User: The target is a bacterial zinc finger Ogr/Delta-type domain-containing protein.

Target sequence: MTKEESANCPHCGEQMLKWQPPPQNTWSEPFQYVCFNDDCSYYVEGWDYMEKTRKSKTSYRCRLNPRNNICDPIPVWTKHDLKDGIIE

Starting minibinder sequence: SLSRRERLYLAIRREFLRIAKRYNLPESEVKKLLREFREELENVEDNDPIHLKADAAFFIEDVHRLLMKYGIDPREARRELERVIQNFFAQ

Predicted complex (target, then binder):
């Protein structure tokens, strides 16, 4: 694996993981990057935000699209969500 | 003039209503999701794209769940709603 195949989370600076979207998603790229750092401020603050605004016990993680390097939220309901899609 | 939150709501509402008609989704379910989405957006500042995007992403998940409840493949609806969001924030 080359070091050119990594991306760092813009919110916490930790290395993001390659992640394969489930078949219901329609992004054309073969993978996305997702930040799985449980201490990431984006994720941590998301729990409080969602409780206050949607009255739900949910959050979101940073998902970065390698086509345009834009980070967008990807919903999670537990800290274990999405991990089935991690690509080594 | 309409606020950014109101324009986002209307853009998503327009597309979701087309989806709802295509699949003949129950009117009560459609109205419930739209009301909840509008209420959530009212708590977001107009210049807060992080949270506007988060609320929109969760709305897509609500639509996905509704379609699955009625045995409908969500892929086309997800694509259409994701495109609306992408286009909205590209302006």

Reply: All structures and outcomes here are computed predictions, with no measurements behind them.

User: The first step mutates the binder from I to E at position 50. Is predicted binding increased, decreased or unchanged?

Reply: Increased. On helix 3, I50 rests against the target's Y42, whereas E50 hydrogen bonds to it. A carboxylate probably suits the tyrosine's hydroxyl better than a hydrocarbon does. This design becomes the template for further mutations.

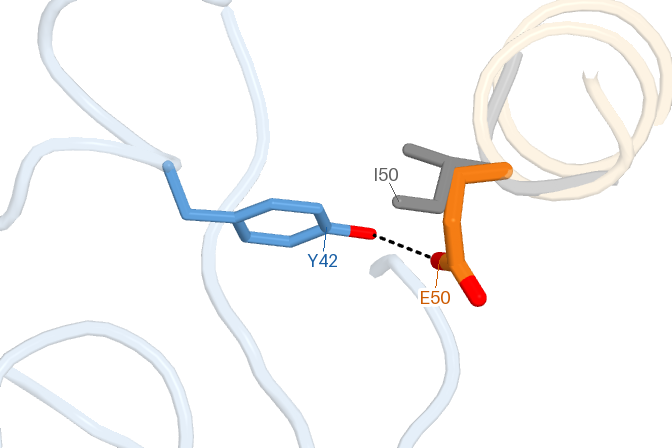
I to E at position 50 beside target Y42, with the old side chain gray, the new one orange and the target blue. Each close-up shows one of several predicted models, with close polar atoms joined by dashes; some don't hold up in repeat predictions, and the text doesn't count them.

User: Does R to E at position 79 make a better binder than the template?

Reply: No, it is predicted to be far poorer. Both side chains reach the target's T26 from helix 4, so contacts don't explain the drop, though charge reversal may matter. The template stays.

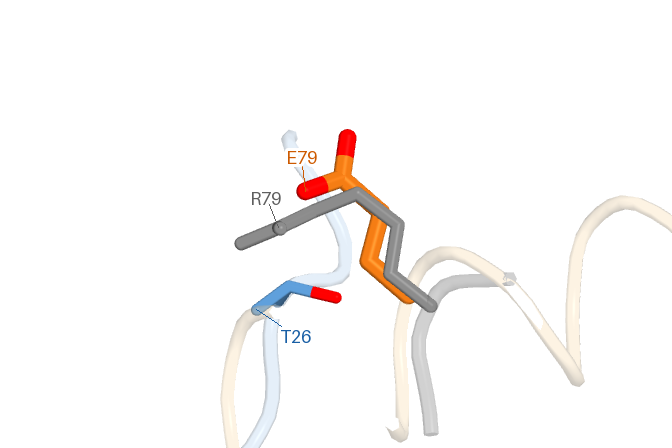
R to E at position 79, with target T26.

User: Is a variant with E to S at position 40, F to Q at 59 and R to L at 79 stronger?

Reply: No, it is modelled as weaker and is set aside. On helix 2, S40 trades a salt bridge to the target's R54 for a hydrogen bond. Position 59 still only grazes that arginine, and L79 still meets target T26. Binder D55 also loses target Y49. The missing charges may contribute, but no mutation is isolated.

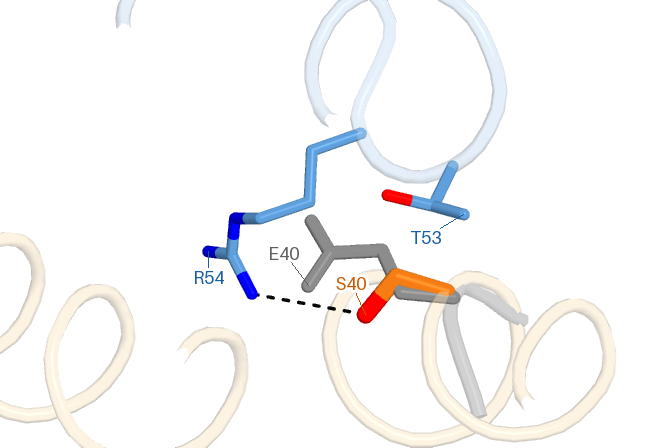
E to S at position 40, with target T53 and R54.

User: Which way does affinity shift with F to Y at position 58, E to I at 61 and R to F at 75?

Reply: Sharply downward, by prediction. In the template, F58 sits among target residues including M50, R54 and P75, E61 lies against target P75 and W77, and R75 meets target Q24. The variant cannot be placed reliably, leaving no new contacts to interpret. The template holds.

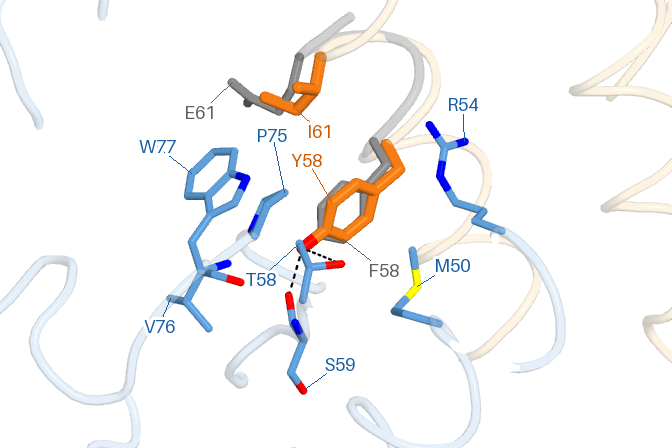
F to Y at position 58 and E to I at 61, with target M50, R54, P75 and W77.

User: Classify the effect on binding of H to F at position 51, D to Y at 55 and R to Y at 75.

Reply: Predicted binding is greatly decreased, so none is kept. F51 retains target Y49, Y55 leaves it to hydrogen bond with target T53 and R54, and Y75 moves from target Q24 to T26. Binder F58 loses target S59. New hydrogen bonds evidently don't guarantee a gain, and the cause is unclear.

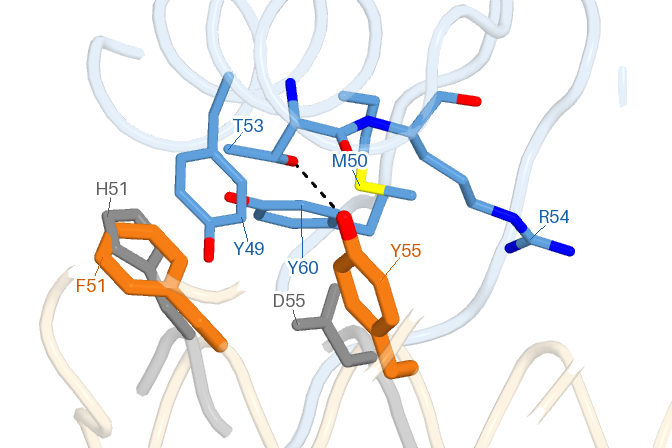
D to Y at position 55 and H to F at 51, with target Y49, M50, T53 and R54.

User: Is the version with E to D at position 61 a better binder?

Reply: No, a far poorer one in the prediction. E61 lies against the target's P75 and W77, which D61 hardly reaches. Since the charge is the same, glutamate's extra methylene probably supplies the necessary length. E61 stays.

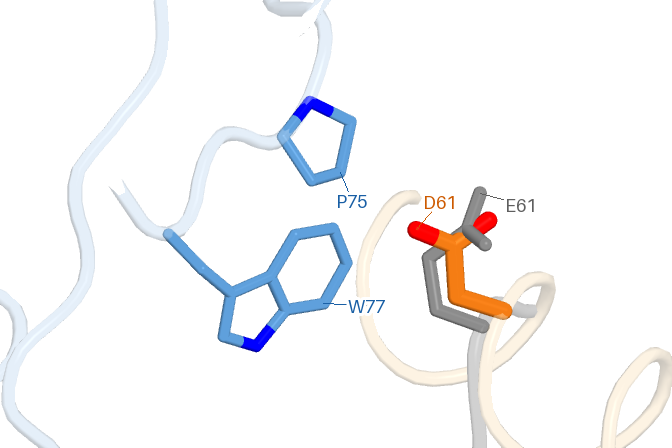
E to D at position 61, with target P75 and W77.

User: Do A to V at position 54, D to L at 55 and Q to E at 86 give a stronger binder?

Reply: Yes, it is predicted to be stronger. V54 keeps alanine's partners, target Y60 and P73, with more nonpolar bulk. L55 exchanges a hydrogen bond to target Y49 for packing against T53 and R54. On helix 4, previously unengaged position 86 gains a salt bridge to target R67. Any of these could help, and all enter the template.

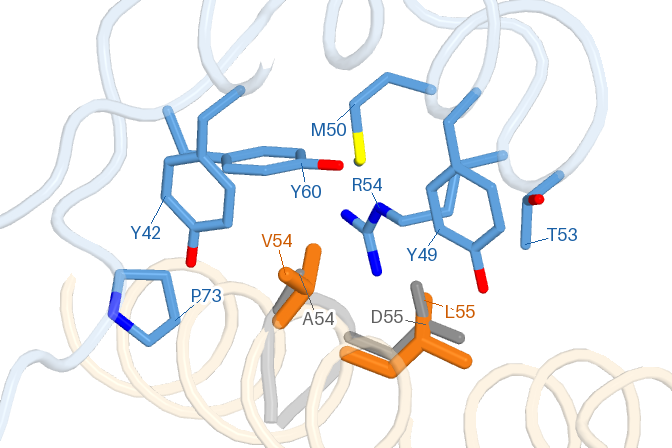
A to V at position 54 and D to L at 55, with target Y49, T53, R54, Y60 and P73.

User: Predict the direction in which N to S at position 47 shifts affinity.

Reply: Neither direction; expected affinity is about the same. This loop position makes no lasting contact with the target in either form, and N47 remains.

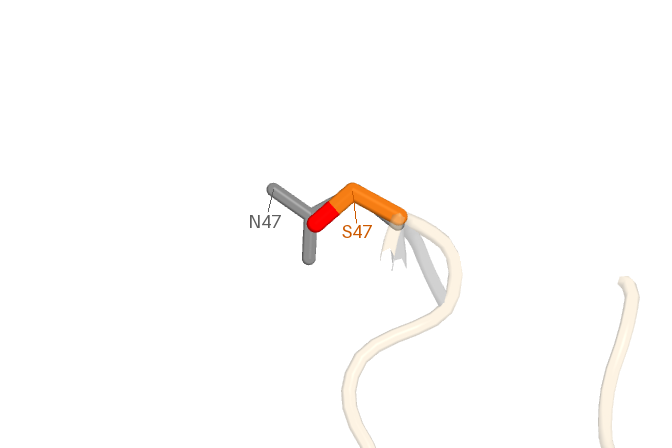
N to S at position 47, with no target residue near enough to draw.

User: How would you classify binding after V to I at position 54, A to R at 57 and R to G at 75?

Reply: Decreased, as computed. I54 keeps target Y60 and P73. Where A57 touched target P75, R57 forms a salt bridge with target D72 but approaches target R63, whose like charge may offset the benefit. G75 gives up target Q24 and T26, and binder H64 loses Q24 too. The template is unchanged.

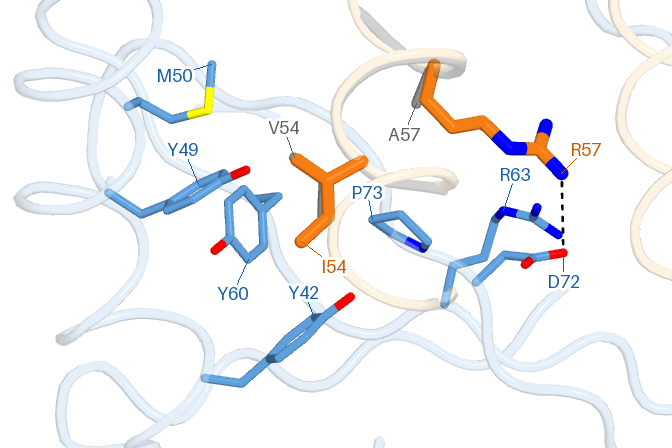
V to I at position 54 and A to R at 57, with target Y60, R63, D72 and P73.

User: Is the binder better with N to Q at position 43, L to M at 52 and L to H at 55?

Reply: Yes, it is predicted to bind better. The template's N43 has no stable partner, while the longer Q43 reaches target T53 and hydrogen bonds to its backbone. H55 leaves leucine's partners, target T53 and R54, to pack and hydrogen bond with Y49. Position 52 stays out of contact. The new polar pairings plausibly help, though their effects aren't separated. All three mutations carry forward.

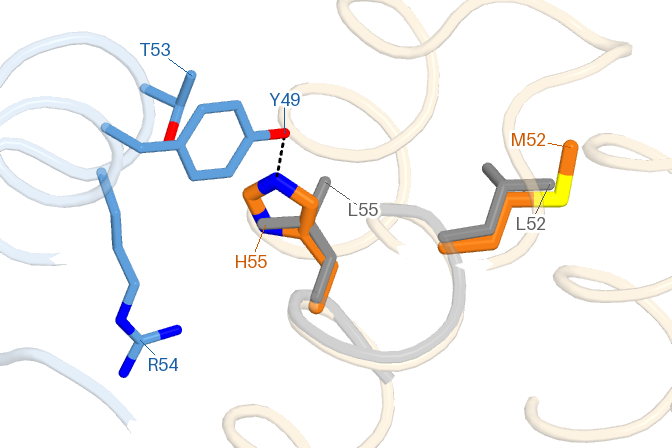
L to H at position 55 and L to M at 52, with target Y49, T53 and R54.

User: Is the variant with E to N at position 36, P to K at 49 and E to Q at 86 stronger?

Reply: No, it is modelled as roughly equivalent, so the template stays. Binder positions 36 and 49 have no regular partner before or after. Q86 loses the salt bridge and only brushes target R67, suggesting that this bridge is dispensable.

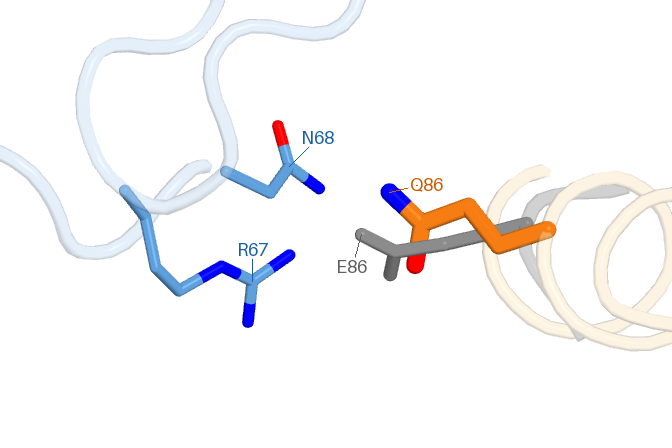
E to Q at position 86, with target R67 and N68.

User: Where does affinity go with E to T at position 50, H to M at 51 and E to I at 61?

Reply: Steeply downward in the prediction. T50 touches target Y42 without glutamate's hydrogen bond, M51 keeps target Y49, and I61 keeps target P75 and W77. Elsewhere, binder A57 loses target P75 and binder H64 loses target Q24. The missing hydrogen bond may contribute, consistent with the first step. Nothing is adopted.

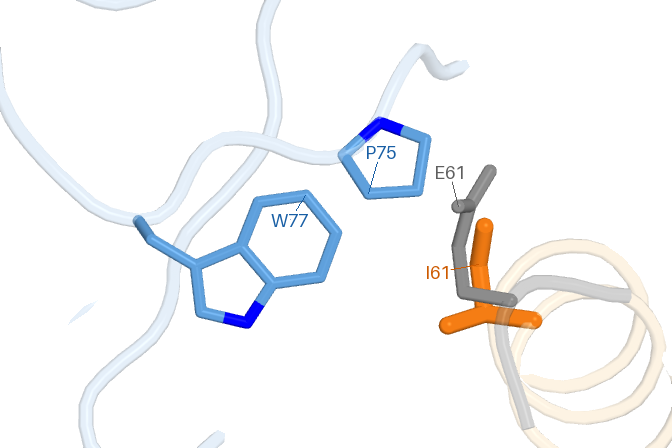
E to I at position 61, with target P75 and W77.

User: Does R to K at position 65 leave binding increased, decreased or unchanged?

Reply: Essentially unchanged, by prediction. Both side chains are positive and merely skim the target's W77, so there is probably little to gain or lose. The template keeps R65.

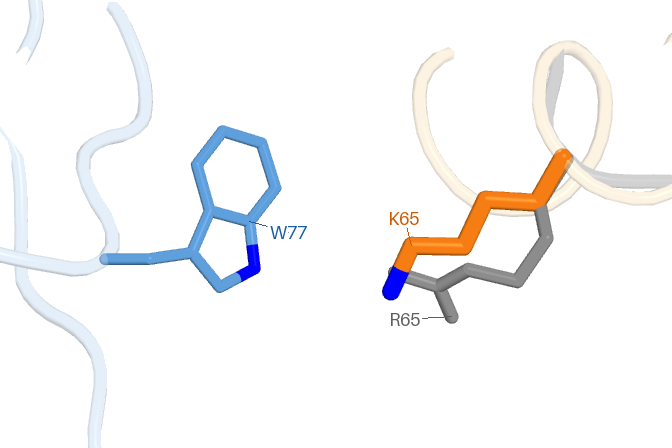
R to K at position 65, with target W77.

User: Would R to K at position 75 make a better binder?

Reply: No, the two are expected to be on par. R75 lies against target P23 and Q24, while K75 meets target T26, and binder R78 loses its hydrogen bond to the Q24 backbone. Another long, positive side chain seems tolerated, but R75 stays.

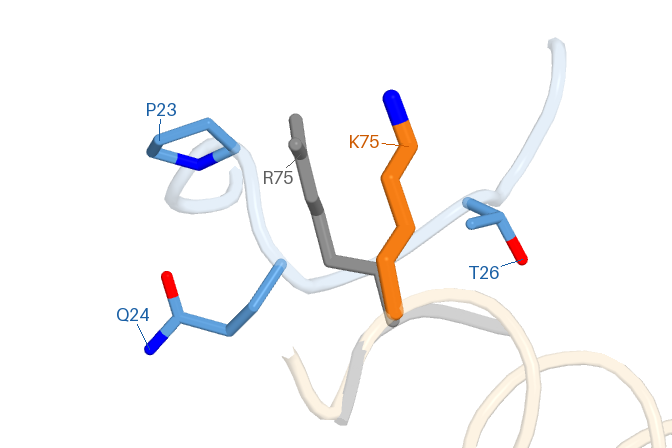
R to K at position 75, with target P23, Q24 and T26.

User: Is binding stronger with K to R at position 53, D to Y at 62 and R to D at 75?

Reply: No, it is computed to be much weaker. R53 preserves the salt bridge to target D72 and contact with P73. Y62 replaces a salt bridge to target R54 with a hydrogen bond and packing, while binder F58 loses that arginine. D75 keeps target Q24 but not P23. The charge changes are the likelier culprits, and the template stands.

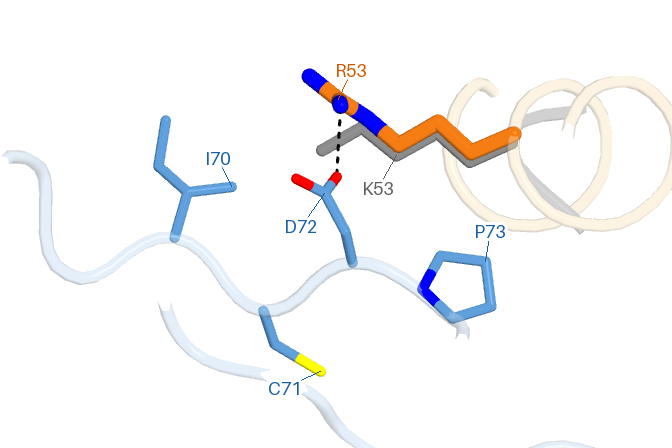
K to R at position 53, with target D72 and P73.

User: Predict the affinity shift for E to I at position 61, D to W at 62 and R to S at 79.

Reply: Downward; predicted affinity falls a long way. I61 retains target P75 and W77, and S79 retains target T26. W62 leans on target R54 and W77 but cannot form aspartate's salt bridge, and binder F58 again loses R54. A bulky ring may disturb the packing around that arginine, though the other mutations could also hurt. None carries forward.

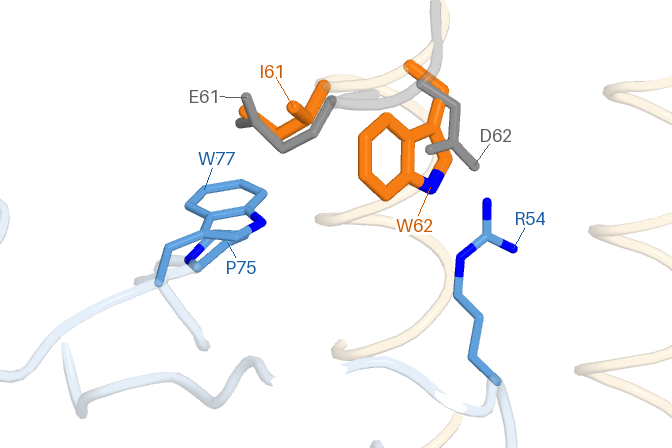
E to I at position 61 and D to W at 62, with target R54, P75 and W77.

User: Classify the effect of V to A at position 54, D to L at 62 and E to V at 82.

Reply: Modelled binding is greatly decreased. A54 still meets target Y60 and P73, but L62 loses the salt bridge and scarcely reaches target R54. V82 gives up a hydrogen bond to target N25 and most contact with W27, while binder R78 leaves target Q24. Removing polar anchors from both helices is a plausible cause. The template is retained.

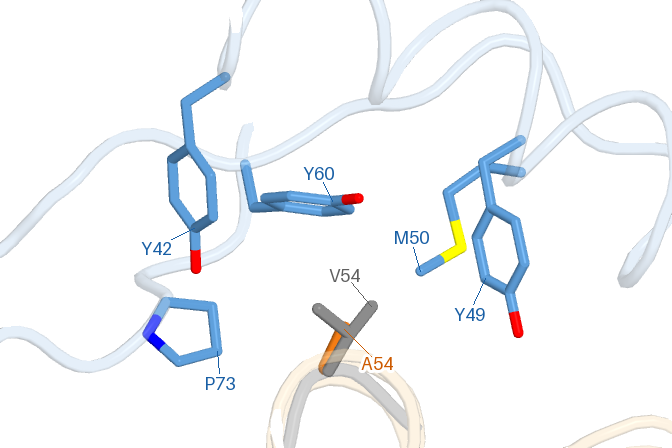
V to A at position 54, with target Y60 and P73.

User: Do H to F at position 51, A to Y at 57 and F to N at 58 make a better binder?

Reply: No, a much poorer one is predicted. F51 keeps target Y49, and Y57 exchanges target P75 for D72 and P73, hydrogen bonding to the aspartate. N58 retains target R54 and P75 but loses M50 and T58, so a small polar residue may underfill phenylalanine's site. These mutations are dropped.

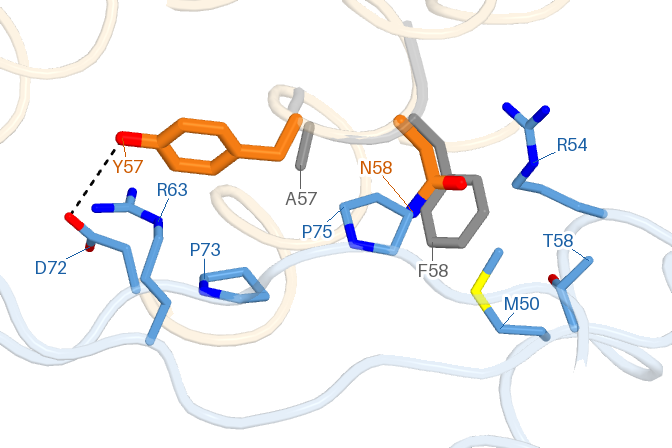
F to N at position 58 and A to Y at 57, with target M50, R54, T58, D72, P73 and P75.

User: Is a variant with Q to S at position 43, H to E at 51 and F to L at 58 stronger?

Reply: No, it is expected to be far weaker. The short S43 loses target T53, E51 stays against target Y49, and L58 keeps target M50, R54 and P75 but not T58. Reduced reach may be responsible, as may the new charge. The template stays.

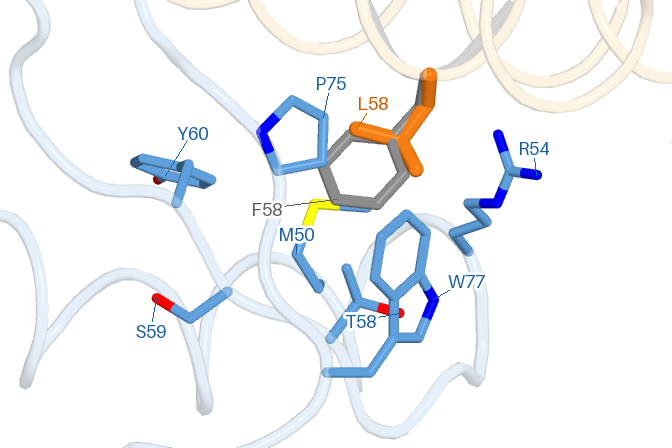
F to L at position 58, with target M50, R54, T58 and P75.

User: Which design is best overall?

Reply: The current template, predicted to bind far better than the start. It carries N to Q at position 43, I to E at 50, L to M at 52, A to V at 54, D to H at 55 and Q to E at 86.

Final sequence: SLSRRERLYLAIRREFLRIAKRYNLPESEVKKLLREFREELEQVEDNDPEHMKVHAAFFIEDVHRLLMKYGIDPREARRELERVIENFFAQ

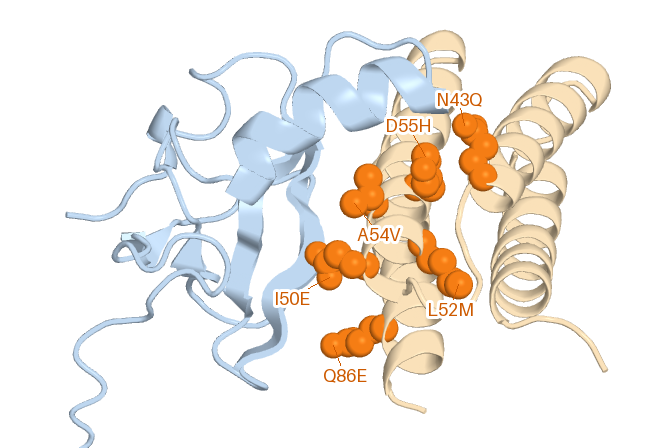
The whole final complex, with the target pale blue, the binder pale orange and side chains that differ from the start as orange spheres.

User: What does this target want from a binder?

Reply: The predictions favor an interface centered on binder helix 3. It offers phenylalanine at 58 to target M50, R54, T58 and P75, with compact nonpolar residues nearby: valine at 54 against target Y60 and P73, and alanine at 57 against P75. Single mutations support glutamate at 50 for hydrogen bonding to target Y42, glutamate at 61 for reaching target P75 and W77, and, on helix 4, arginine over glutamate at 79.

Support for the rest, as for binder positions 54, 57 and 58, comes from combined mutations and is less certain. The favored design has acids at 40 and 62 for target R54, a positive residue at 53 for target D72, and hydrogen bonding side chains at 43, 55 and 82 for target T53, Y49 and N25, respectively. Binder positions 47, 65 and 75 each tolerate a conservative swap.

The predictions argue against shortening binder E61 or reversing the charge of R79 and, more tentatively, against replacing binder H51 or F58, enlarging A57, or trading the salt bridge of D62 for hydrophobic bulk.